An arginine projected from a strand of the target, between a helix on one side and a run of mostly nonpolar side chains on the other. It sat in the middle of the site addressed by a nanobody (VHH) designed against a winged helix-turn-helix transcriptional regulator from Streptomyces.

The target sequence, possibly a single domain of the protein, was: MIGRRWTGSVVQAAGQGARRFSEYRAMIEGISDRLLSQRLKELEAAGLIDRAVVPSTPVQILYQLTPDGQALVDALLPLAQWSQRRSGYRGGSRLPAA

The starting nanobody was: EVQLVESGGGLVKPGGSLRLSCAASGRTISNALLAWFRQAPGKEREFVSAINTRDRTYYADSVKGRFTISRDNAKNSLYLQMNSLRAEDTAVYYCAADDLRYYYGLIVEFPYWGQGTLVTVSS

A model of the two together, with the target as the first chain:
Amino acid sequence: MIGRRWTGSVVQAAGQGARRFSEYRAMIEGISDRLLSQRLKELEAAGLIDRAVVPSTPVQILYQLTPDGQALVDALLPLAQWSQRRSGYRGGSRLPAA
Amino acid sequence: EVQLVESGGGLVKPGGSLRLSCAASGRTISNALLAWFRQAPGKEREFVSAINTRDRTYYADSVKGRFTISRDNAKNSLYLQMNSLRAEDTAVYYCAADDLRYYYGLIVEFPYWGQGTLVTVSS
């Protein structure tokens, strides 16, 4: 359970459109194939990424955000934005007293 | 280690139906991408159908509407219901699994295969 290193990077790459294994590897500097495959497996087990099949010749396997995975990506954006804004708005007294 | 064993193949007349089964042992298949492939004599192995861990299903165009893939995680088994069979469906059918397992030095898609079951569609 501890292996959370790279998990955020994989989710971010998926949110930026990574689908094939090689695309994730290209977007995530320094990740090994072993770790990438392990993180994808963990994210699949958590229901955040699933595997889709393109019935081409040869067959292609894509690793895509589920609806829950997309919701996670969407939820993290406001946190990042809030973090960026904190430097200048510490003294805002509106909420919860408003 | 996953072992896959297909069954349910046989001889059937055009328009008939068969249900193929694939029993897995050694490991649960609930976390695996599962697929059926087939190989007709003198042809390359071709994709037939797949089911992912969220039960999304995928079909080759040639079987869409006639074949239905399903899994039963409690029985650790994969199925292929084949209806409206045609002579062109004659092939050895293979069950395959991909649990996204890293194999030393390589990522290998569908590292696990059964031995196949023969389906013959003939008058």

All structures and effects on binding were computed rather than measured, and they may be mistaken. Residues are numbered sequentially along each chain, without an antibody numbering scheme. Each design was compared with the current lead, which at first was the starting nanobody.

The first design changed the binder's tyrosine 102 to phenylalanine, in CDR3, and scored below the current lead. The tyrosine had rested against the target's Asp33, whereas the variant could not be placed reliably on the target. Only a hydroxyl separates the two side chains, so a polar tip may have suited the acidic neighbor better than a bare ring.

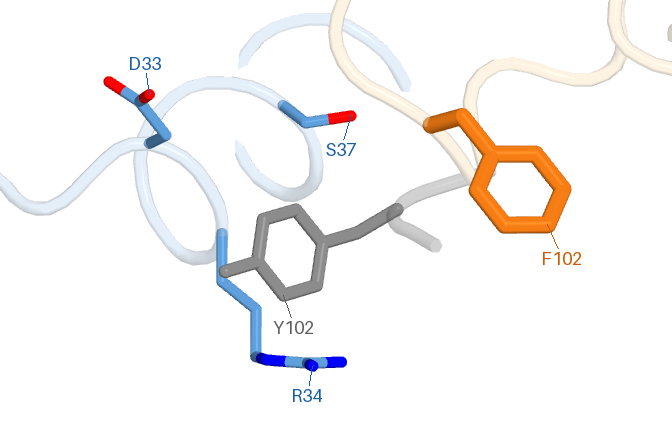
Tyrosine 102 to phenylalanine, with the old side chain in gray, the new one in orange, and target Asp33, Arg34 and Ser37 in blue. Dashes in these pictures mark polar contacts in a single prediction; the description keeps to bonds found in a majority of the models.

Changing alanine 50 to aspartate, in CDR2, also gave a design that scored below the current lead. The alanine's methyl group had touched the target's Val53, and no dependable binding arrangement emerged after the replacement. A carboxylate pressed against valine would give up water without gaining a partner, a likely source of the penalty.

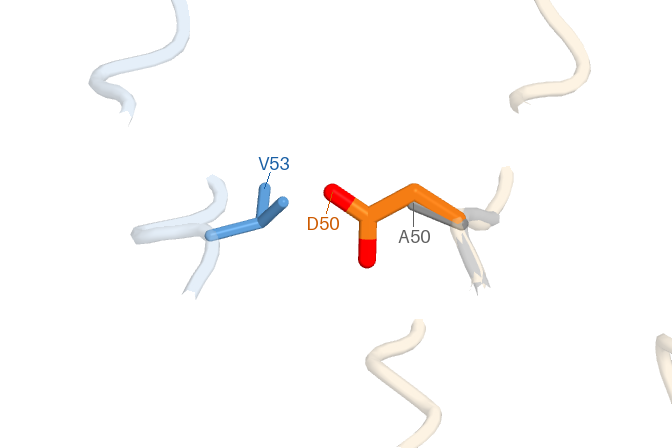
Alanine 50 to aspartate beside target Val53, with the variant overlaid on the earlier pose.

With tyrosine 58 changed to methionine, again in CDR2, the design scored far below the current lead. The ring had covered Ala52 and Val53 on a target strand. The variant's position was uncertain, but a flexible methionine was probably a poor substitute for a broad, rigid face over these small residues.

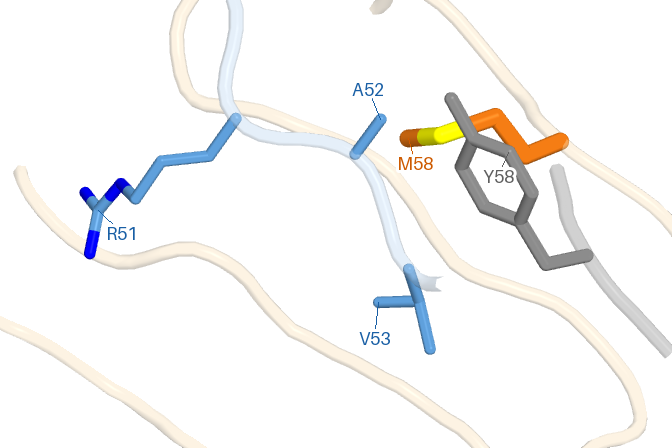
Tyrosine 58 to methionine, with target Arg51, Ala52 and Val53.

Two CDR3 replacements came together next, aspartate 98 to arginine and tyrosine 102 to leucine, and the pair scored far below the current lead. The binder's Asp98 had made a salt bridge and a backbone hydrogen bond with the target's central arginine, Arg51, while Tyr102 had met target Asp33. No convincing complex was obtained. Setting one arginine against another plausibly turned attraction into repulsion, although the loss of the ring could also have contributed.

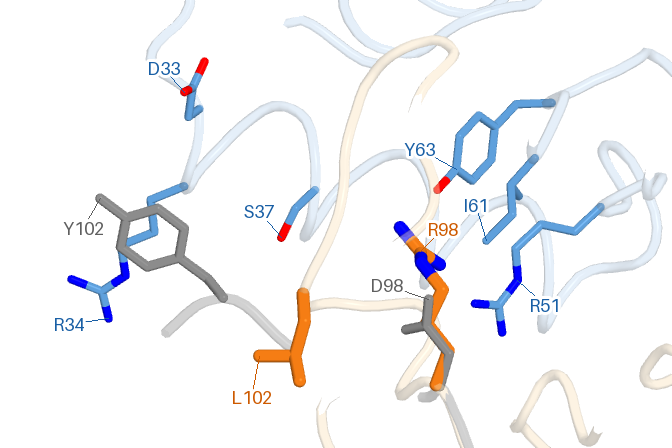
Aspartate 98 to arginine and tyrosine 102 to leucine, overlaid on the earlier pose near target Asp33, Ser37, Arg51 and Tyr63.

A design combining asparagine 52 to glutamine with tyrosine 59 to tryptophan, both in CDR2, scored far below the current lead. The asparagine had hydrogen bonded to the backbone of target Arg51, and the tyrosine had only grazed target Pro55. The new contacts could not be established. An extra methylene might have carried the amide past its partner, or the larger indole might have fitted badly, and the two effects could not be separated.

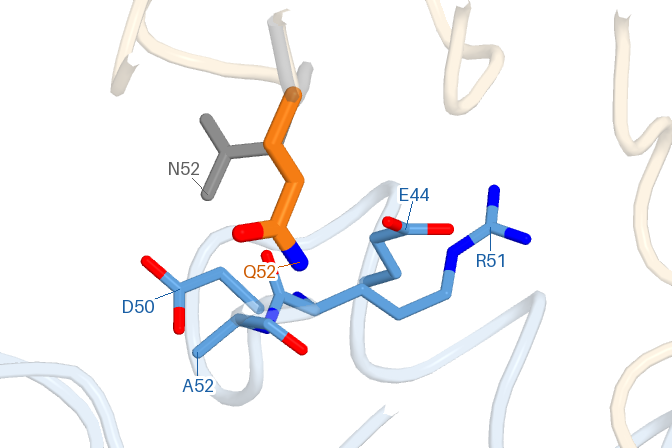
Asparagine 52 to glutamine, overlaid on the earlier pose with target Glu44, Asp50, Arg51 and Ala52.

The replacement of arginine 54 to tyrosine, in CDR2, scored far below the current lead. Arginine had lain against the target's Asp50, and the tyrosine variant had no well-defined position. Although no salt bridge had been seen, a flexible, positively charged side chain presumably suited that acidic spot better than a stiff, neutral ring.

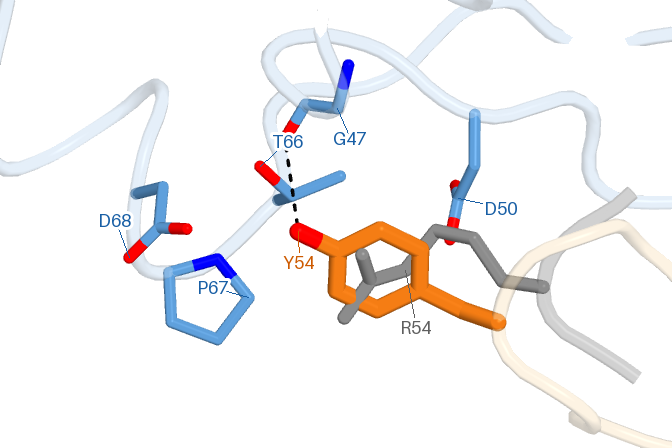
Arginine 54 to tyrosine, with target Gly47, Asp50, Thr66 and Asp68.

When glutamate 109 was changed to leucine in CDR3, the design scored far below the current lead. The glutamate had leaned on the target's Ile61, which might seem a natural partner for leucine, yet the variant could not be modelled on the target with confidence. That contact did not explain the result.

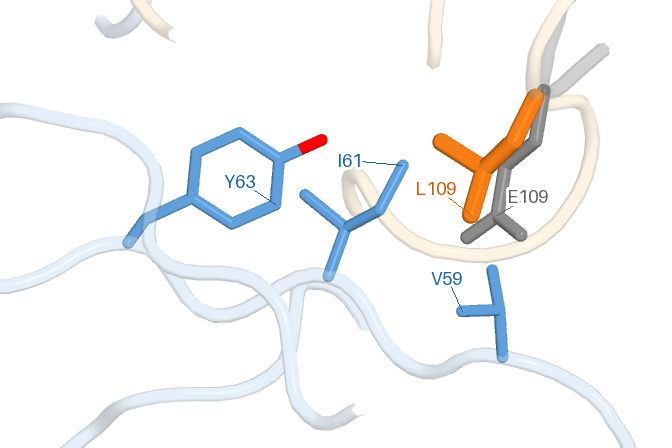
Glutamate 109 to leucine, overlaid on the earlier pose near target Val59, Ile61 and Tyr63.

Leucine 33 to histidine in CDR1, together with glutamate 109 to aspartate in CDR3, likewise scored far below the current lead. Both original residues had touched target Ile61, and the leucine had reached target Val53 as well. The variant's placement was unreliable. Histidine may have been too polar for this patch, or aspartate too short, but neither was tested alone.

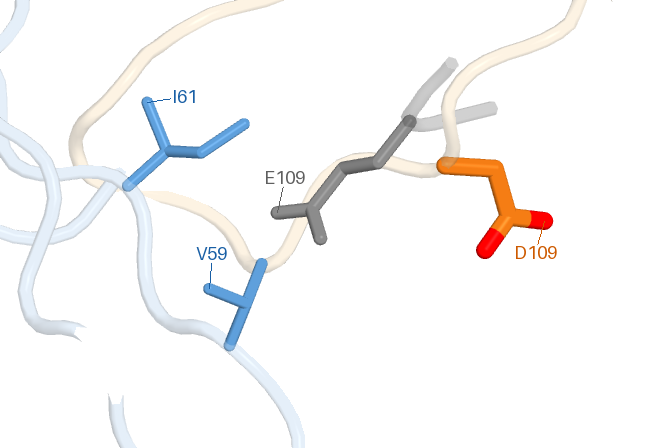
Glutamate 109 to aspartate, overlaid on the earlier pose beside target Val59 and Ile61.

The next design changed isoleucine 107 to methionine, in CDR3, and scored above the current lead. Both side chains lay against the target's Phe21, so the partner was unchanged. Methionine is longer and unbranched, and its polarizable sulfur often sits well beside aromatic rings, which may have allowed a better fit. This design became the current lead.

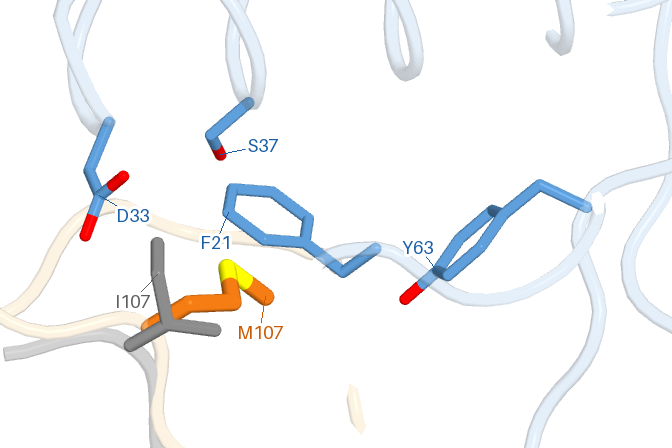
Isoleucine 107 to methionine, with target Phe21, Asp33, Ser37 and Tyr63.

On that background, leucine 100 to serine and leucine 106 to aspartate, both in CDR3, together scored above the current lead. The binder's Leu100 had nestled among target Leu40, Lys41, Arg51 and Tyr63, with a backbone hydrogen bond to Ser37. Serine gave up those contacts and bonded through its backbone to target Lys41. The binder's Leu106 had lacked a steady partner, but aspartate there hydrogen bonded to the backbone of target Phe21 and Ser22 and to the Ser22 side chain. It also touched target Arg20 and formed a backbone-to-backbone bond with target Ile61.

The nanobody shifted as well. Its Tyr58 gained a hydrogen bond to target Asp50, and its Tyr103 a backbone bond to target Ser37. Its Arg54 moved from target Asp50 and Thr66 to Glu44, and its Leu33 left target Ile61. A carboxylate is a good acceptor for backbone amides and hydroxyls, so the new network plausibly outweighed the lost packing, though neither replacement could be credited alone. Both were carried forward.

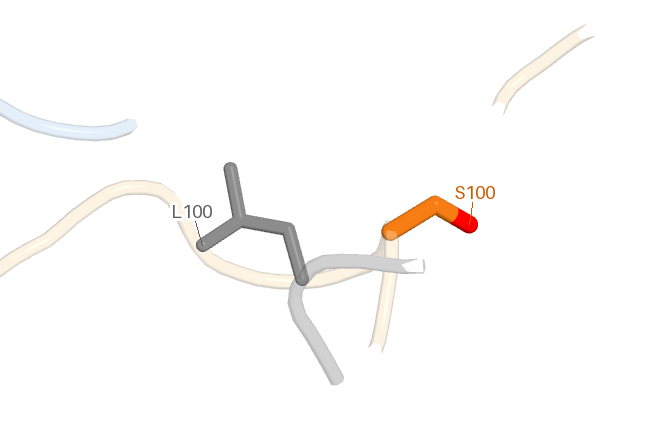
Leucine 100 to serine, with the old binder overlaid on the new pose and no target residue near enough to be drawn.

Changing aspartate 98 to tyrosine in CDR3 produced a design that scored far below the current lead. The salt bridge to target Arg51 gave way to a glancing contact, and the contacts newly made by the binder's Arg54, Tyr58 and Tyr103 disappeared. This single replacement supported what the earlier arginine variant had only suggested, that the position favored a negative charge opposite the target's arginine.

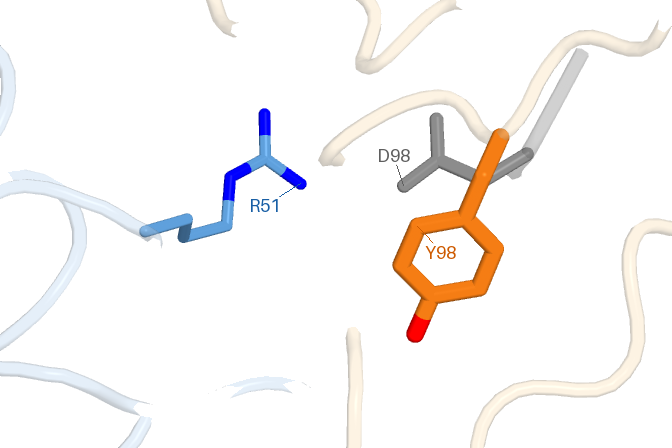
Aspartate 98 to tyrosine, facing target Arg51.

Leucine 33 to glutamine, in CDR1, also scored far below the current lead. Leucine had sat against target Val53, whereas glutamine merely brushed Arg51, Val53 and Ile61 of the target. As may have happened with histidine, a polar group seemed unable to stand in for hydrocarbon on this surface.

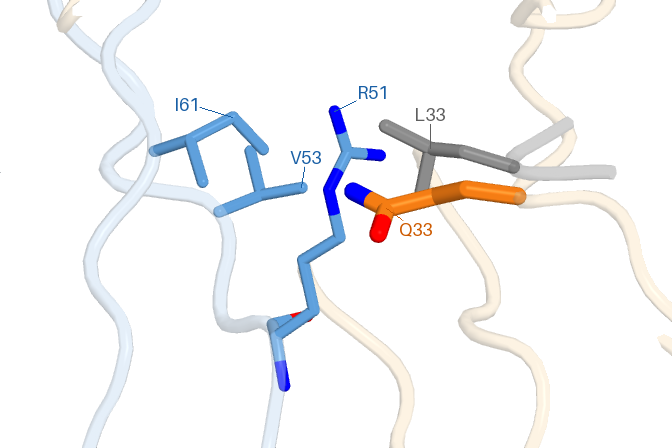
Leucine 33 to glutamine, with target Arg51, Val53 and Ile61.

A design changing tyrosine 58 to arginine, in CDR2, scored far below the current lead. Arginine still reached target Val53, but lost the tyrosine's contact with Ala52 and its hydrogen bond to Asp50. The binder's Arg56 gained a salt bridge to that aspartate, while its Asn52 lost a hydrogen bond to it and its Arg54 left target Glu44. Taken with the methionine result, this suggested that the flat ring mattered, and that a new charge pair nearby could not compensate.

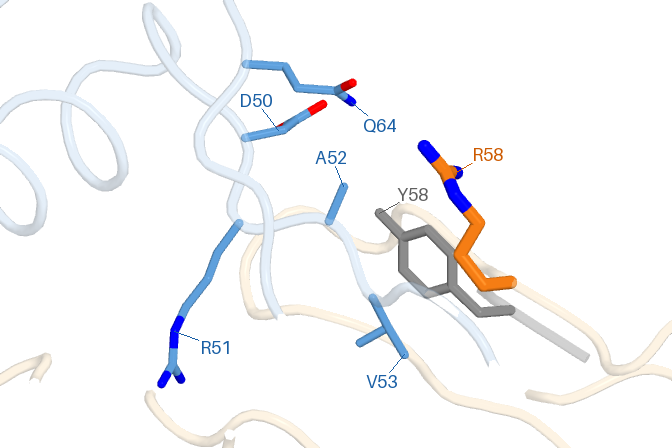
Tyrosine 58 to arginine, with target Asp50, Arg51, Ala52 and Val53.

With valine 108 changed to isoleucine in CDR3, the design scored about level with the current lead. Either residue paired its backbone with that of target Val59 and set its side chain against Val59 and Ile61. Elsewhere, the binder's Leu33 reached target Arg51, its Arg54 traded Glu44 for Asp50, and its Tyr58 lost the bond to Asp50. The added carbon appeared to be tolerated without benefit, and valine was retained.

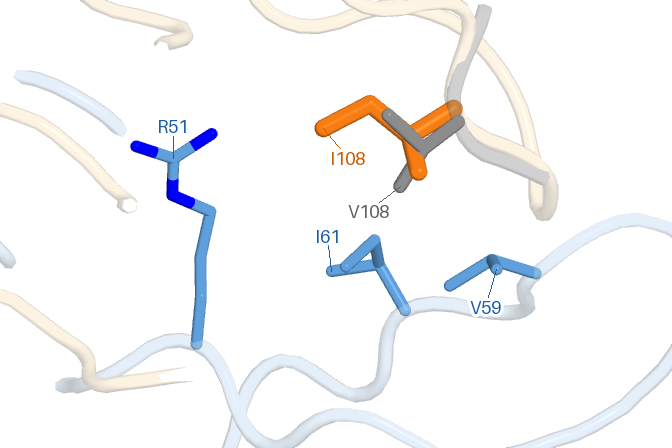
Valine 108 to isoleucine, with target Arg51, Val59 and Ile61.

Tyrosine 103 to proline, also in CDR3, scored above the current lead. The tyrosine had filled a hollow between helix and strands, lined by target Ser37, Leu40, Lys41, Glu44, Arg51 and Tyr63, and had hydrogen bonded to Glu44 and, through its backbone, to Ser37. Proline only skimmed Ser37 and Lys41. Its neighbors in the binder, however, gained backbone hydrogen bonds, Tyr102 to target Lys41 and Tyr104 to target Ser37, and in this design Tyr104 occupied the hollow.

Proline restricts the backbone and may have favored a loop shape that seated the adjacent ring well. There were other adjustments: the binder's Arg54 moved from target Glu44 to Asp50, its Tyr58 lost the bond to Asp50, and its Asp106 no longer touched target Arg20. The proline was carried forward.

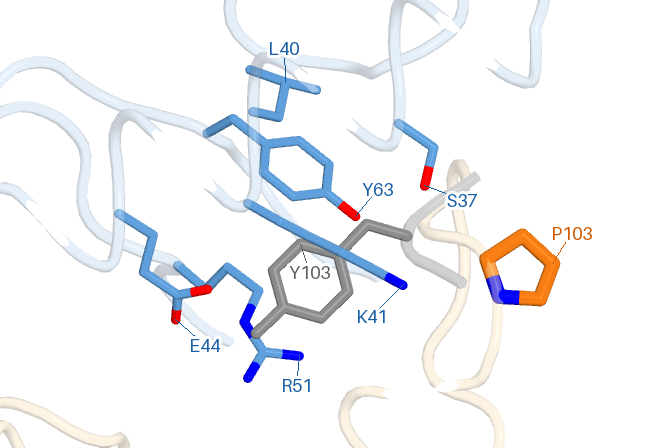
Tyrosine 103 to proline, with target Ser37, Leu40, Lys41, Glu44, Arg51 and Tyr63.

When aspartate 106 was changed to tyrosine in CDR3, the design scored far below the current lead. The ring lay against target Phe21, but the hydrogen bonds to target Phe21, Ser22 and Ile61 were gone, as was the backbone pairing of binder Val108 with target Val59. Aromatic contact apparently could not replace a polar anchor that also helped to align the loop.

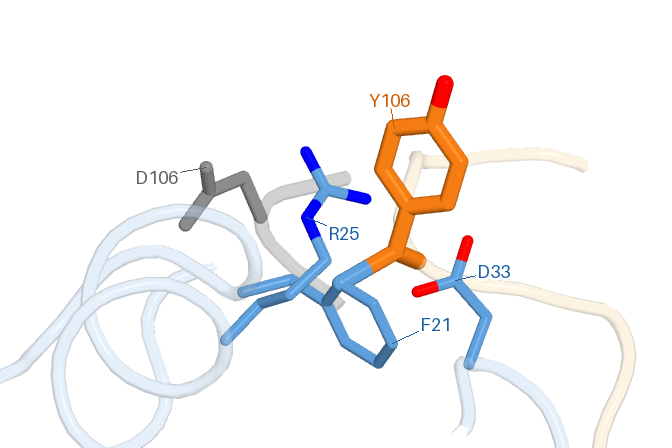
Aspartate 106 to tyrosine near target Phe21, Arg25 and Asp33, with the old binder overlaid on the new pose.

The best design overall therefore carried leucine 100 to serine, tyrosine 103 to proline, leucine 106 to aspartate and isoleucine 107 to methionine. It scored far above the starting nanobody, and its interface was predicted with confidence.

Its sequence was: EVQLVESGGGLVKPGGSLRLSCAASGRTISNALLAWFRQAPGKEREFVSAINTRDRTYYADSVKGRFTISRDNAKNSLYLQMNSLRAEDTAVYYCAADDSRYPYGDMVEFPYWGQGTLVTVSS

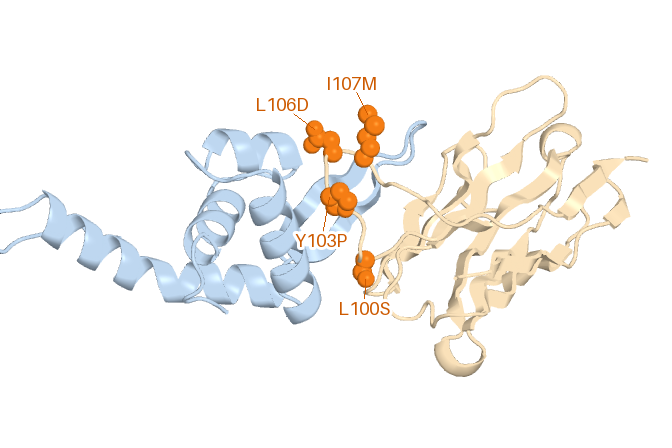
The whole final complex, with the target in pale blue, the binder in pale orange, and side chains that differ from the start as orange spheres.

For this target, the predictions favored two acidic anchors on the binder: Asp98 opposite target Arg51, and Asp106 against target Phe21 and Ser22. Between them, they favored a loop containing Ser100 and Pro103 that placed Tyr104 in the hollow beside the helix. Methionine was preferred to isoleucine at binder position 107, although its partners changed from target Phe21 to Pro58 and Gln60 along the way.

The target's nonpolar surface from Ala52 to Ile61 was best matched by the binder's Leu33, a small Ala50, an aromatic Tyr58, and valine or isoleucine at 108, with further contacts from the untested Phe37, Phe47 and Phe110. The predictions also favored keeping the binder's Arg54, Tyr102 and Glu109. They disfavored polar or charged side chains against target Val53, loss of the ring at binder position 58, and bulky residues in place of either aspartate anchor.